# Reading a nanobody interface on a bacterial acetyltransferase

The target is an acetyltransferase from Flavobacteriaceae, possibly a single domain of the enzyme. The binding site consists mostly of loops, with a little helix and strand, and mixes nonpolar and charged side chains. The binder is a 124-residue nanobody, and both chains are numbered sequentially as shown.

Target sequence: MIVKPEIVLVGGGGHCHSVLDVIEQENMFIIKGIIDNNLPINHNILDYKIIGADKDIPHLAKDQVYFLITVGQIKSYSVRLKLAKLLEKHECKIASVISPRAYVSRHARIGEGTVVMHNAFVNANAQIGKHCIINTNAGIEHDSIIGNFCHVSTGSIVNGDCTVGDGCFLGSHSTISNGMKIIENSVIGAGKFFK

Starting nanobody: QVQLQESGGGLVQPGGSLRLSCAASGRTSYSNPMGWFRQAPGKGREFVASIGFNVSRTDYTDSVKGRFTISRDNAKNTMYLQMNNLKPEDTATYYCARSKWYLPGRPESDYDHWGQGTQVTVSS

Computed backbone of the complex, before any changes:
Amino acid sequence: MIVKPEIVLVGGGGHCHSVLDVIEQENMFIIKGIIDNNLPINHNILDYKIIGADKDIPHLAKDQVYFLITVGQIKSYSVRLKLAKLLEKHECKIASVISPRAYVSRHARIGEGTVVMHNAFVNANAQIGKHCIINTNAGIEHDSIIGNFCHVSTGSIVNGDCTVGDGCFLGSHSTISNGMKIIENSVIGAGKFFK
Amino acid sequence: QVQLQESGGGLVQPGGSLRLSCAASGRTSYSNPMGWFRQAPGKGREFVASIGFNVSRTDYTDSVKGRFTISRDNAKNTMYLQMNNLKPEDTATYYCARSKWYLPGRPESDYDHWGQGTQVTVSS
Repeated sequence: MIVKPEIVLVGGGGHCHSVLDVIEQENMFIIKGIIDNNLPINHNILDYKIIGADKDIPHLAKDQVYFLITVGQIKSYSVRLKLAKLLEKHECKIASVISPRAYVSRHARIGEGTVVMHNAFVNANAQIGKHCIINTNAGIEHDSIIGNFCHVSTGSIVNGDCTVGDGCFLGSHSTISNGMKIIENSVIGAGKFFK
Repeated sequence: QVQLQESGGGLVQPGGSLRLSCAASGRTSYSNPMGWFRQAPGKGREFVASIGFNVSRTDYTDSVKGRFTISRDNAKNTMYLQMNNLKPEDTATYYCARSKWYLPGRPESDYDHWGQGTQVTVSS
């Protein structure tokens, strides 16, 4: 039997609840707990507990423990970037998580720290950077390139041959037309059709 | 920095078996795929097999399918290549490598860290 490594989630908000469900379904990790600066130790997050705060990362990093940022991203990725740098400073092992209910082409490329949520799809020759959120029912079509620290929100579709720069937020159920370029740090509103 | 160390190479007769190991250590994510490449004298380095952090995601070049089995122990950060029914054409230096992407791939350019290699020689 293969012994599963442990994972610590960084951020105990609502996005963390959704990611916990994906981790359970993928079944590649033992969930050690969640760290959060604003919730007390032993506070329950579903069946799991807050086990510390950001200050505890160096102690936790000494074991065979993986980390995943579970702080959400709406319009700014600055908190996620700060956490990623903190994890890098302490040489933490970074997890990536892909729902078994997502379709991810074997020809796709996905950077570390990225989560692909339930029913999302990532099509052939698509490339997704580091620390992205490809949220529930989101779609990344063929040959599209997503930068680092992007959030493609619930039900958002990036059509084929698009380029999305770093730090972009694509709001829920937005649609990006084929062949579009979205400059870094862009915010596309929920339900928008970008052409 | 990631350090990859291969072991298990050697001299074997045709039809024989060897098991290669690749131990990963250092300061990087171990959730990335790992792979085996090989290089025969005078030839380019070619893909042999790869395995994801999700161990059900495996891939093999056609010439080794059914003879080689790649496996991985994520808790020990060690990848293995069980090579059965070895043939003289399997003679090469075998390199382990770590991918910069989460999903296993074949292109050499997907791999950003490499071991020093271990020699496998299949000869009478």

All structures and binding effects described here are computed, not measured. Each mutant is built on the best design so far and compared with it.

## The three binding loops

The mutant S31N/F53W/G105L is predicted to boost binding. In CDR1, Asn31 still rests against the target's Tyr66 but lacks the serine's hydrogen bond to the Ile94 backbone. In CDR2, Trp53 keeps the phenylalanine's contacts with target Pro5, Met28 and Tyr66, though not Phe29. In CDR3, Leu105 reaches target His107, where glycine had no steady contact, and the binder's Leu103 picks up target Val104. Added nonpolar packing plausibly helps, but no single change can take the credit. All three are carried forward.

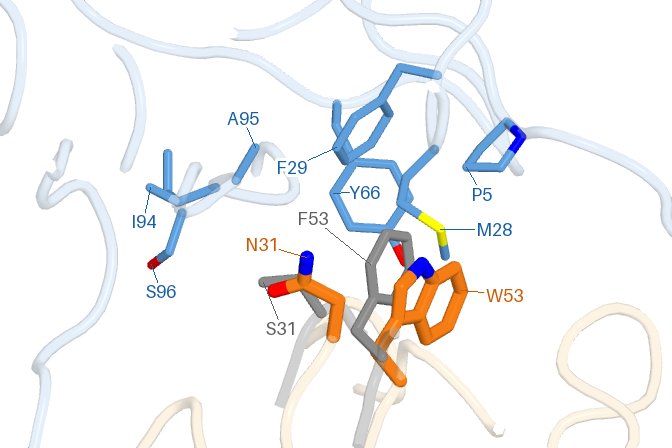
F53W and S31N near target Pro5, Met28, Phe29, Tyr66 and Ile94, with old side chains gray, new ones orange and target residues blue. Throughout, dashed lines are the polar contacts of just the one model drawn; some don't hold up in repeat predictions, and the text doesn't count them.

With S29N/W101Y/P104V, computed binding goes down sharply, and the nanobody can no longer be placed reliably. The binder's Ser29 and Pro104 only graze the target beforehand, whereas Trp101 lies across target Arg109, Ile110, Gly111 and Gln127. A smaller ring may cover that stretch poorly, and losing proline may loosen CDR3, but both ideas are inferences.

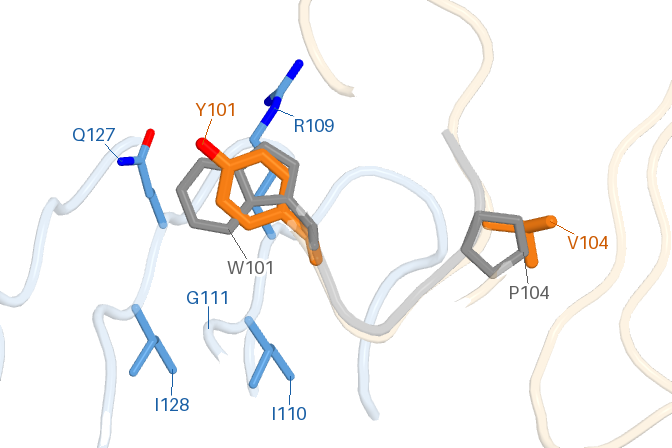
W101Y and P104V beside target Arg109, Ile110, Gly111 and Gln127.

T28I/Y30G, in CDR1, is predicted to bind better. Binder position 28 has no steady contact with either side chain. Tyr30 only brushes target Tyr66 and Glu112, and Gly30 brushes Tyr66 and Ile94. These contacts do not explain the gain, although glycine may let the loop settle more comfortably. This becomes the best design so far.

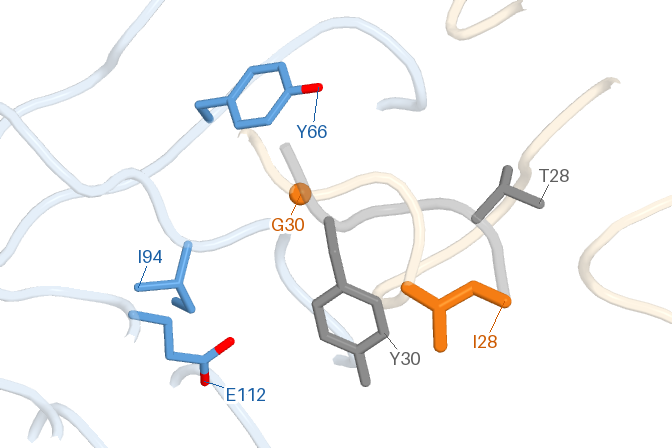
Y30G and T28I with target Tyr66, Ile94 and Glu112.

G26A/Y102E is predicted to diminish binding. The binder's Tyr102 packs against target Ser96, Ile98 and Ile110, hydrogen-bonds to Glu26, and pairs its backbone with that of Ile110. Glutamate keeps the backbone pairing but loses Ile98 and Glu26, and brings a negative charge close to target Glu112. That looks a poor fit for a partly nonpolar spot flanked by acids. Binder Ala26 also loses glycine's faint contact with target Lys93.

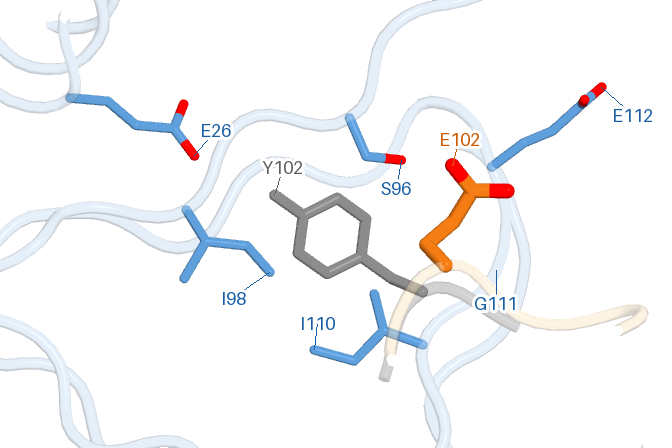
Y102E among target Glu26, Ser96, Ile98, Ile110 and Glu112.

## The rim around target Met28 and Arg109

For N32L/V55P, computed binding is essentially unchanged. Binder position 32 makes no steady contact before or after, and Pro55 in CDR2 only just reaches target Met28, which valine does not. The interface gains little, and neither change is kept.

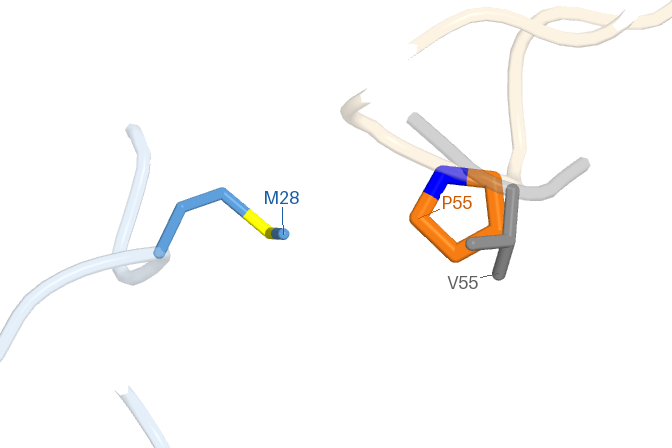
V55P next to target Met28.

The mutant N54D/D110G is predicted to bind worse. Binder Asp54 sits more firmly against target Met28 than the asparagine does, but glycine at CDR3 position 110 removes the salt bridge to target Arg109. Losing that charge pair is the likelier cause, though the changes are not separated here.

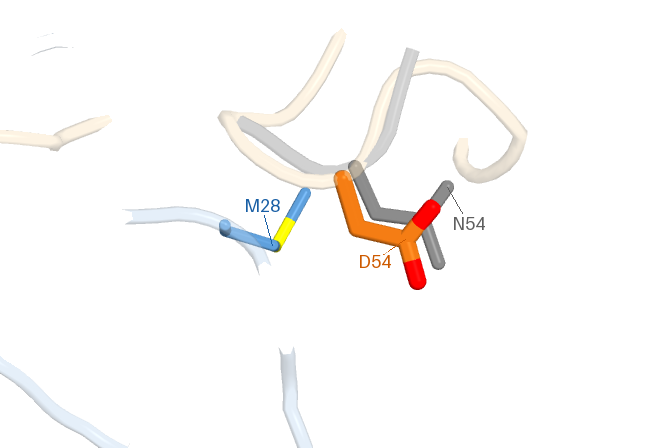
N54D beside target Met28.

## CDR1 and CDR3 around target Ser96

Computed binding goes down with N31Q/L103T. In the best design so far, Asn31 packs against target Ala95 and hydrogen-bonds to the Ser96 backbone. The longer glutamine does both and also reaches target Phe29, but the binder's Trp53 loses target Tyr66. In CDR3, Thr103 trades leucine's packing on target Val104 for a hydrogen bond to the Ala108 backbone. New polar contacts may not repay lost nonpolar ones, since polar groups must shed water to form them.

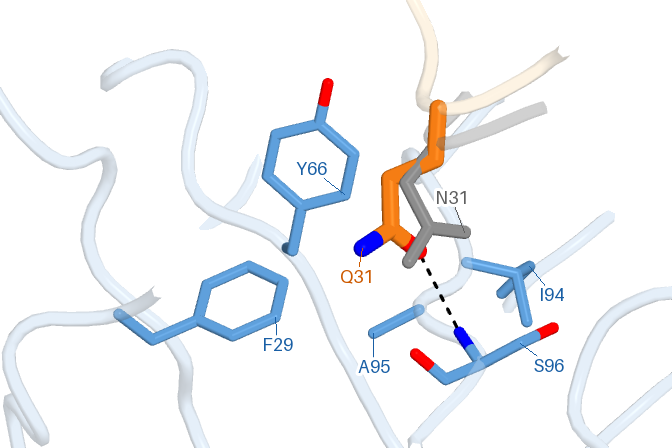
N31Q with target Phe29, Tyr66, Ala95 and Ser96.

R27S/Y102L is also predicted to diminish binding. The binder's Arg27 lies against target Glu91, which the short, neutral serine hardly reaches. Leu102 keeps tyrosine's packing and backbone pairing and adds target Gly111, but cannot hydrogen-bond to Glu26. Binder Ser29 gains a hydrogen bond to target Glu112, yet this does not offset the cost, which could come from either change.

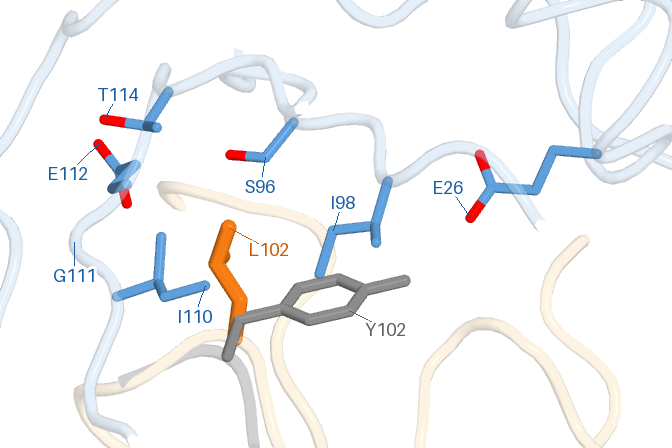
Y102L among target Glu26, Ser96, Ile98, Ile110 and Gly111.

## The base of CDR3 and its partners

G30Y/K100R is predicted to bind far worse. The restored Tyr30 merely brushes target Tyr66, Arg100 loses lysine's slight contact with target Ile110, and binder Ser29 gains a hydrogen bond to the target's Ile94 backbone. Such small shifts do not explain so large a drop. The result fits the earlier gain on removing Tyr30, but the arginine may matter too.

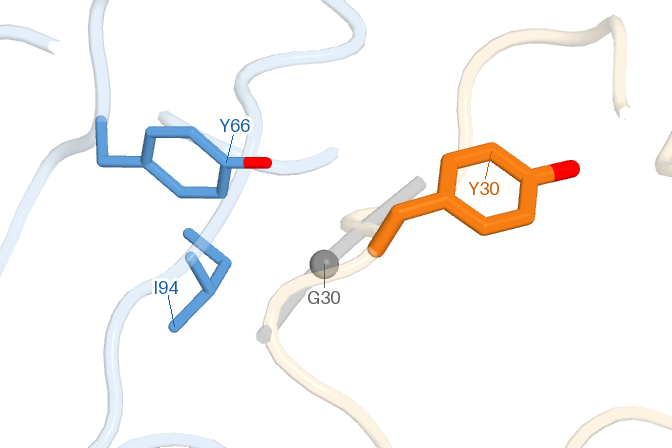
G30Y near target Tyr66 and Ile94.

With N54G/K100W, computed binding goes down steeply. Binder Gly54 grazes target Met28 much as asparagine does. Trp100 packs against target Lys130 instead of brushing Ile110, while the binder's Trp53 loses target Tyr66. Both replacements of Lys100 accompany large losses, so the lysine may help shape CDR3, although each comes with a second change.

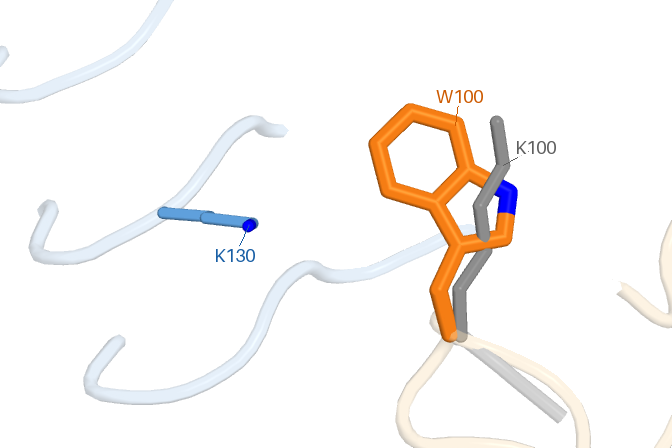
K100W beside target Lys130.

## The contact at target Ile98 and Ile110

N54D/Y102I is predicted to bind about as well as the best design so far, and is not kept. Binder Asp54 again packs against target Met28. Ile102 preserves the contacts with target Ser96, Ile98 and Ile110 and the backbone pairing, giving up the hydrogen bond to Glu26. That bond therefore seems dispensable, unless Asp54 compensates. By inference, this points toward D110G in the earlier N54D mutant, and perhaps toward R27S in the one containing Y102L.

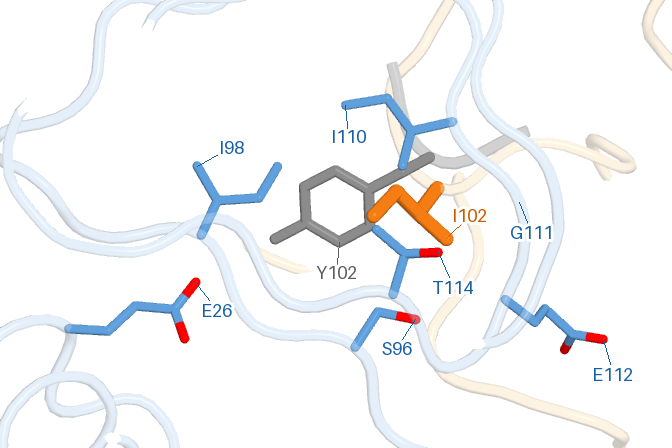
Y102I among target Glu26, Ser96, Ile98 and Ile110.

Y102E/P104Y is predicted to diminish binding greatly. Binder Glu102 again keeps the backbone pairing while losing target Ile98 and Glu26. Pro104, which in the best design so far packs against target Ala108 and Arg109, gives way to a tyrosine with no steady contact. The binder's Leu103 picks up target Ala108, evidently not enough. The drop exceeds that of the other Glu102 mutant, suggesting that proline contributes packing or loop rigidity.

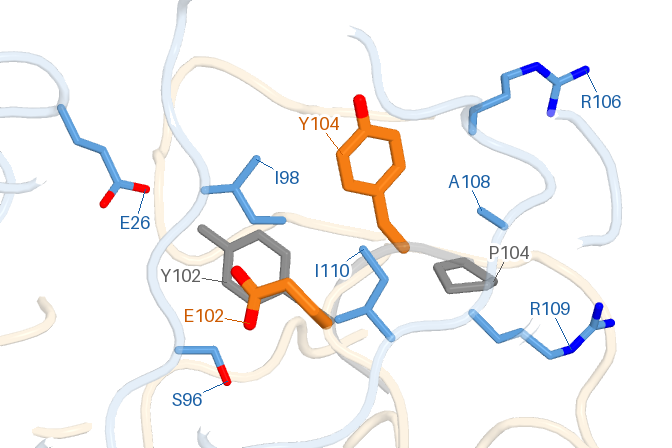
Y102E and P104Y with target Glu26, Ile98, Ala108, Arg109 and Ile110.

## CDR1 and CDR2 around target Tyr66

The mutant N31T/P107A is predicted to bind worse. Binder Thr31 retains asparagine's contacts with target Ala95 and Ser96, and adds packing on Tyr66 and a backbone pairing with Ile94. In CDR3, however, Ala107 loses proline's light touch on target Arg109, and Leu103 comes away from target Val104. Position 31 alone offers no explanation, so a looser CDR3 is a reasonable guess.

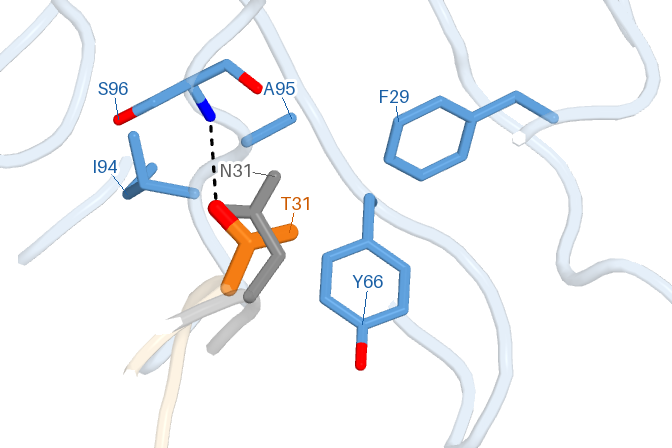
N31T with target Tyr66, Ile94, Ala95 and Ser96.

Computed binding goes down drastically for W53N/D110P, which yields no trustworthy bound arrangement. The binder's Trp53 covers target Pro5, Met28, Phe29 and Tyr66 in the best design so far, and a small polar asparagine is unlikely to do the same. Proline at binder position 110 cannot form the salt bridge to target Arg109 and also restricts the backbone. Either loss could be serious.

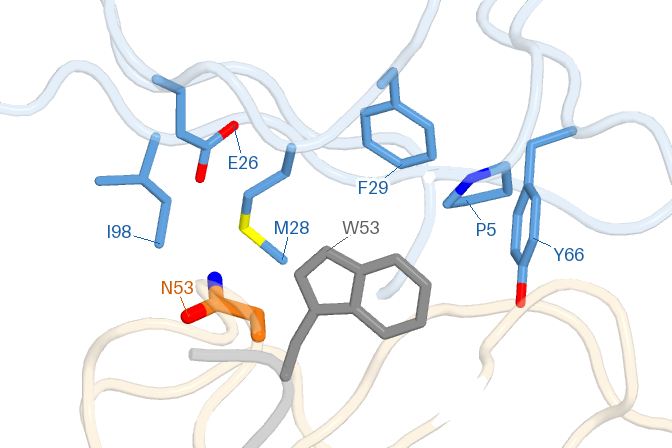
W53N facing target Pro5, Met28, Phe29 and Tyr66.

N32L/P33A is predicted to boost binding substantially. Neither original CDR1 residue touches the target steadily, and nor does Ala33, but Leu32 now packs against target Glu112. Binder Ser29 gains a hydrogen bond to that glutamate, Asn31 pairs its backbone with target Ile94, and Trp53 hydrogen-bonds to target Tyr66, while Leu103 loses target Val104. Leu32 makes no contact when paired with V55P, so removing Pro33 may free CDR1 to seat itself, although P33A is never tried alone. Both changes are kept.

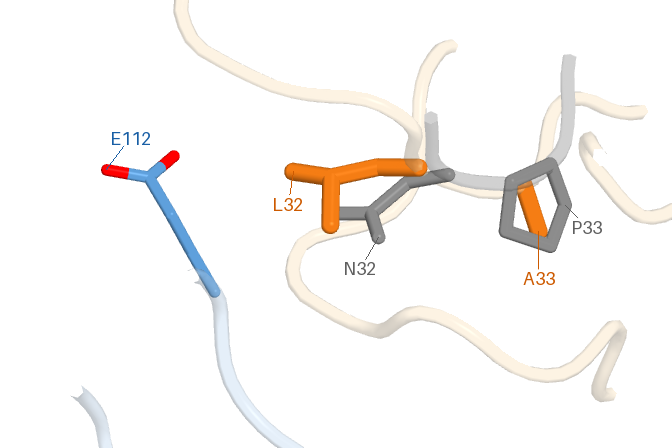
N32L and P33A near target Glu112.

## The whole interface

The best design overall carries T28I/Y30G/S31N/N32L/P33A/F53W/G105L. It is predicted to bind far better than the starting nanobody, with a confidently modelled interface.

Final nanobody: QVQLQESGGGLVQPGGSLRLSCAASGRISGNLAMGWFRQAPGKGREFVASIGWNVSRTDYTDSVKGRFTISRDNAKNTMYLQMNNLKPEDTATYYCARSKWYLPLRPESDYDHWGQGTQVTVSS

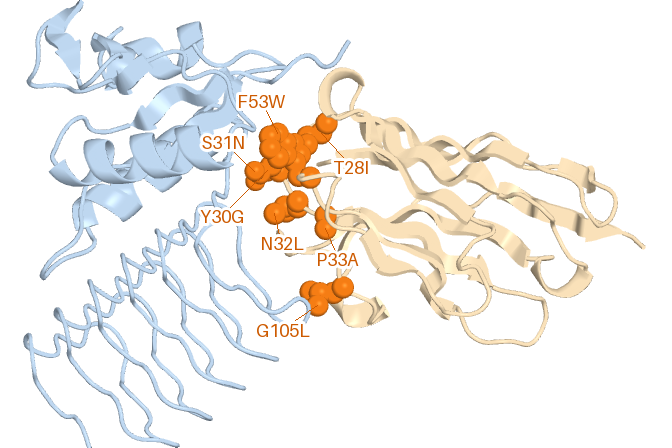
The final complex, with the target pale blue, the binder pale orange and side chains that differ from the start as orange spheres.

The predictions favor a large aromatic residue at binder position 53, over target Pro5, Met28, Phe29 and Tyr66, and tryptophan at 101, along target Arg109 to Gly111. Binder position 102 suits tyrosine or isoleucine, packed against target Ile98 with its backbone paired to Ile110. Leucines at binder positions 103 and 105 cover the neighboring target loop, while binder Asp110 and Arg27 supply charges complementary to target Arg109 and Glu91.

In CDR1, the favored combination is Gly30, Asn31, Leu32 and Ala33, with the loop hydrogen-bonded to the target backbone at Ile94 and Ser96 and lying against Glu112. The predictions argue against an acid at binder position 102, shrinking either tryptophan, restoring Tyr30, or replacing Lys100, Asp110 or the CDR3 prolines. Because these changes come in combinations, each warning is an inference about an individual position.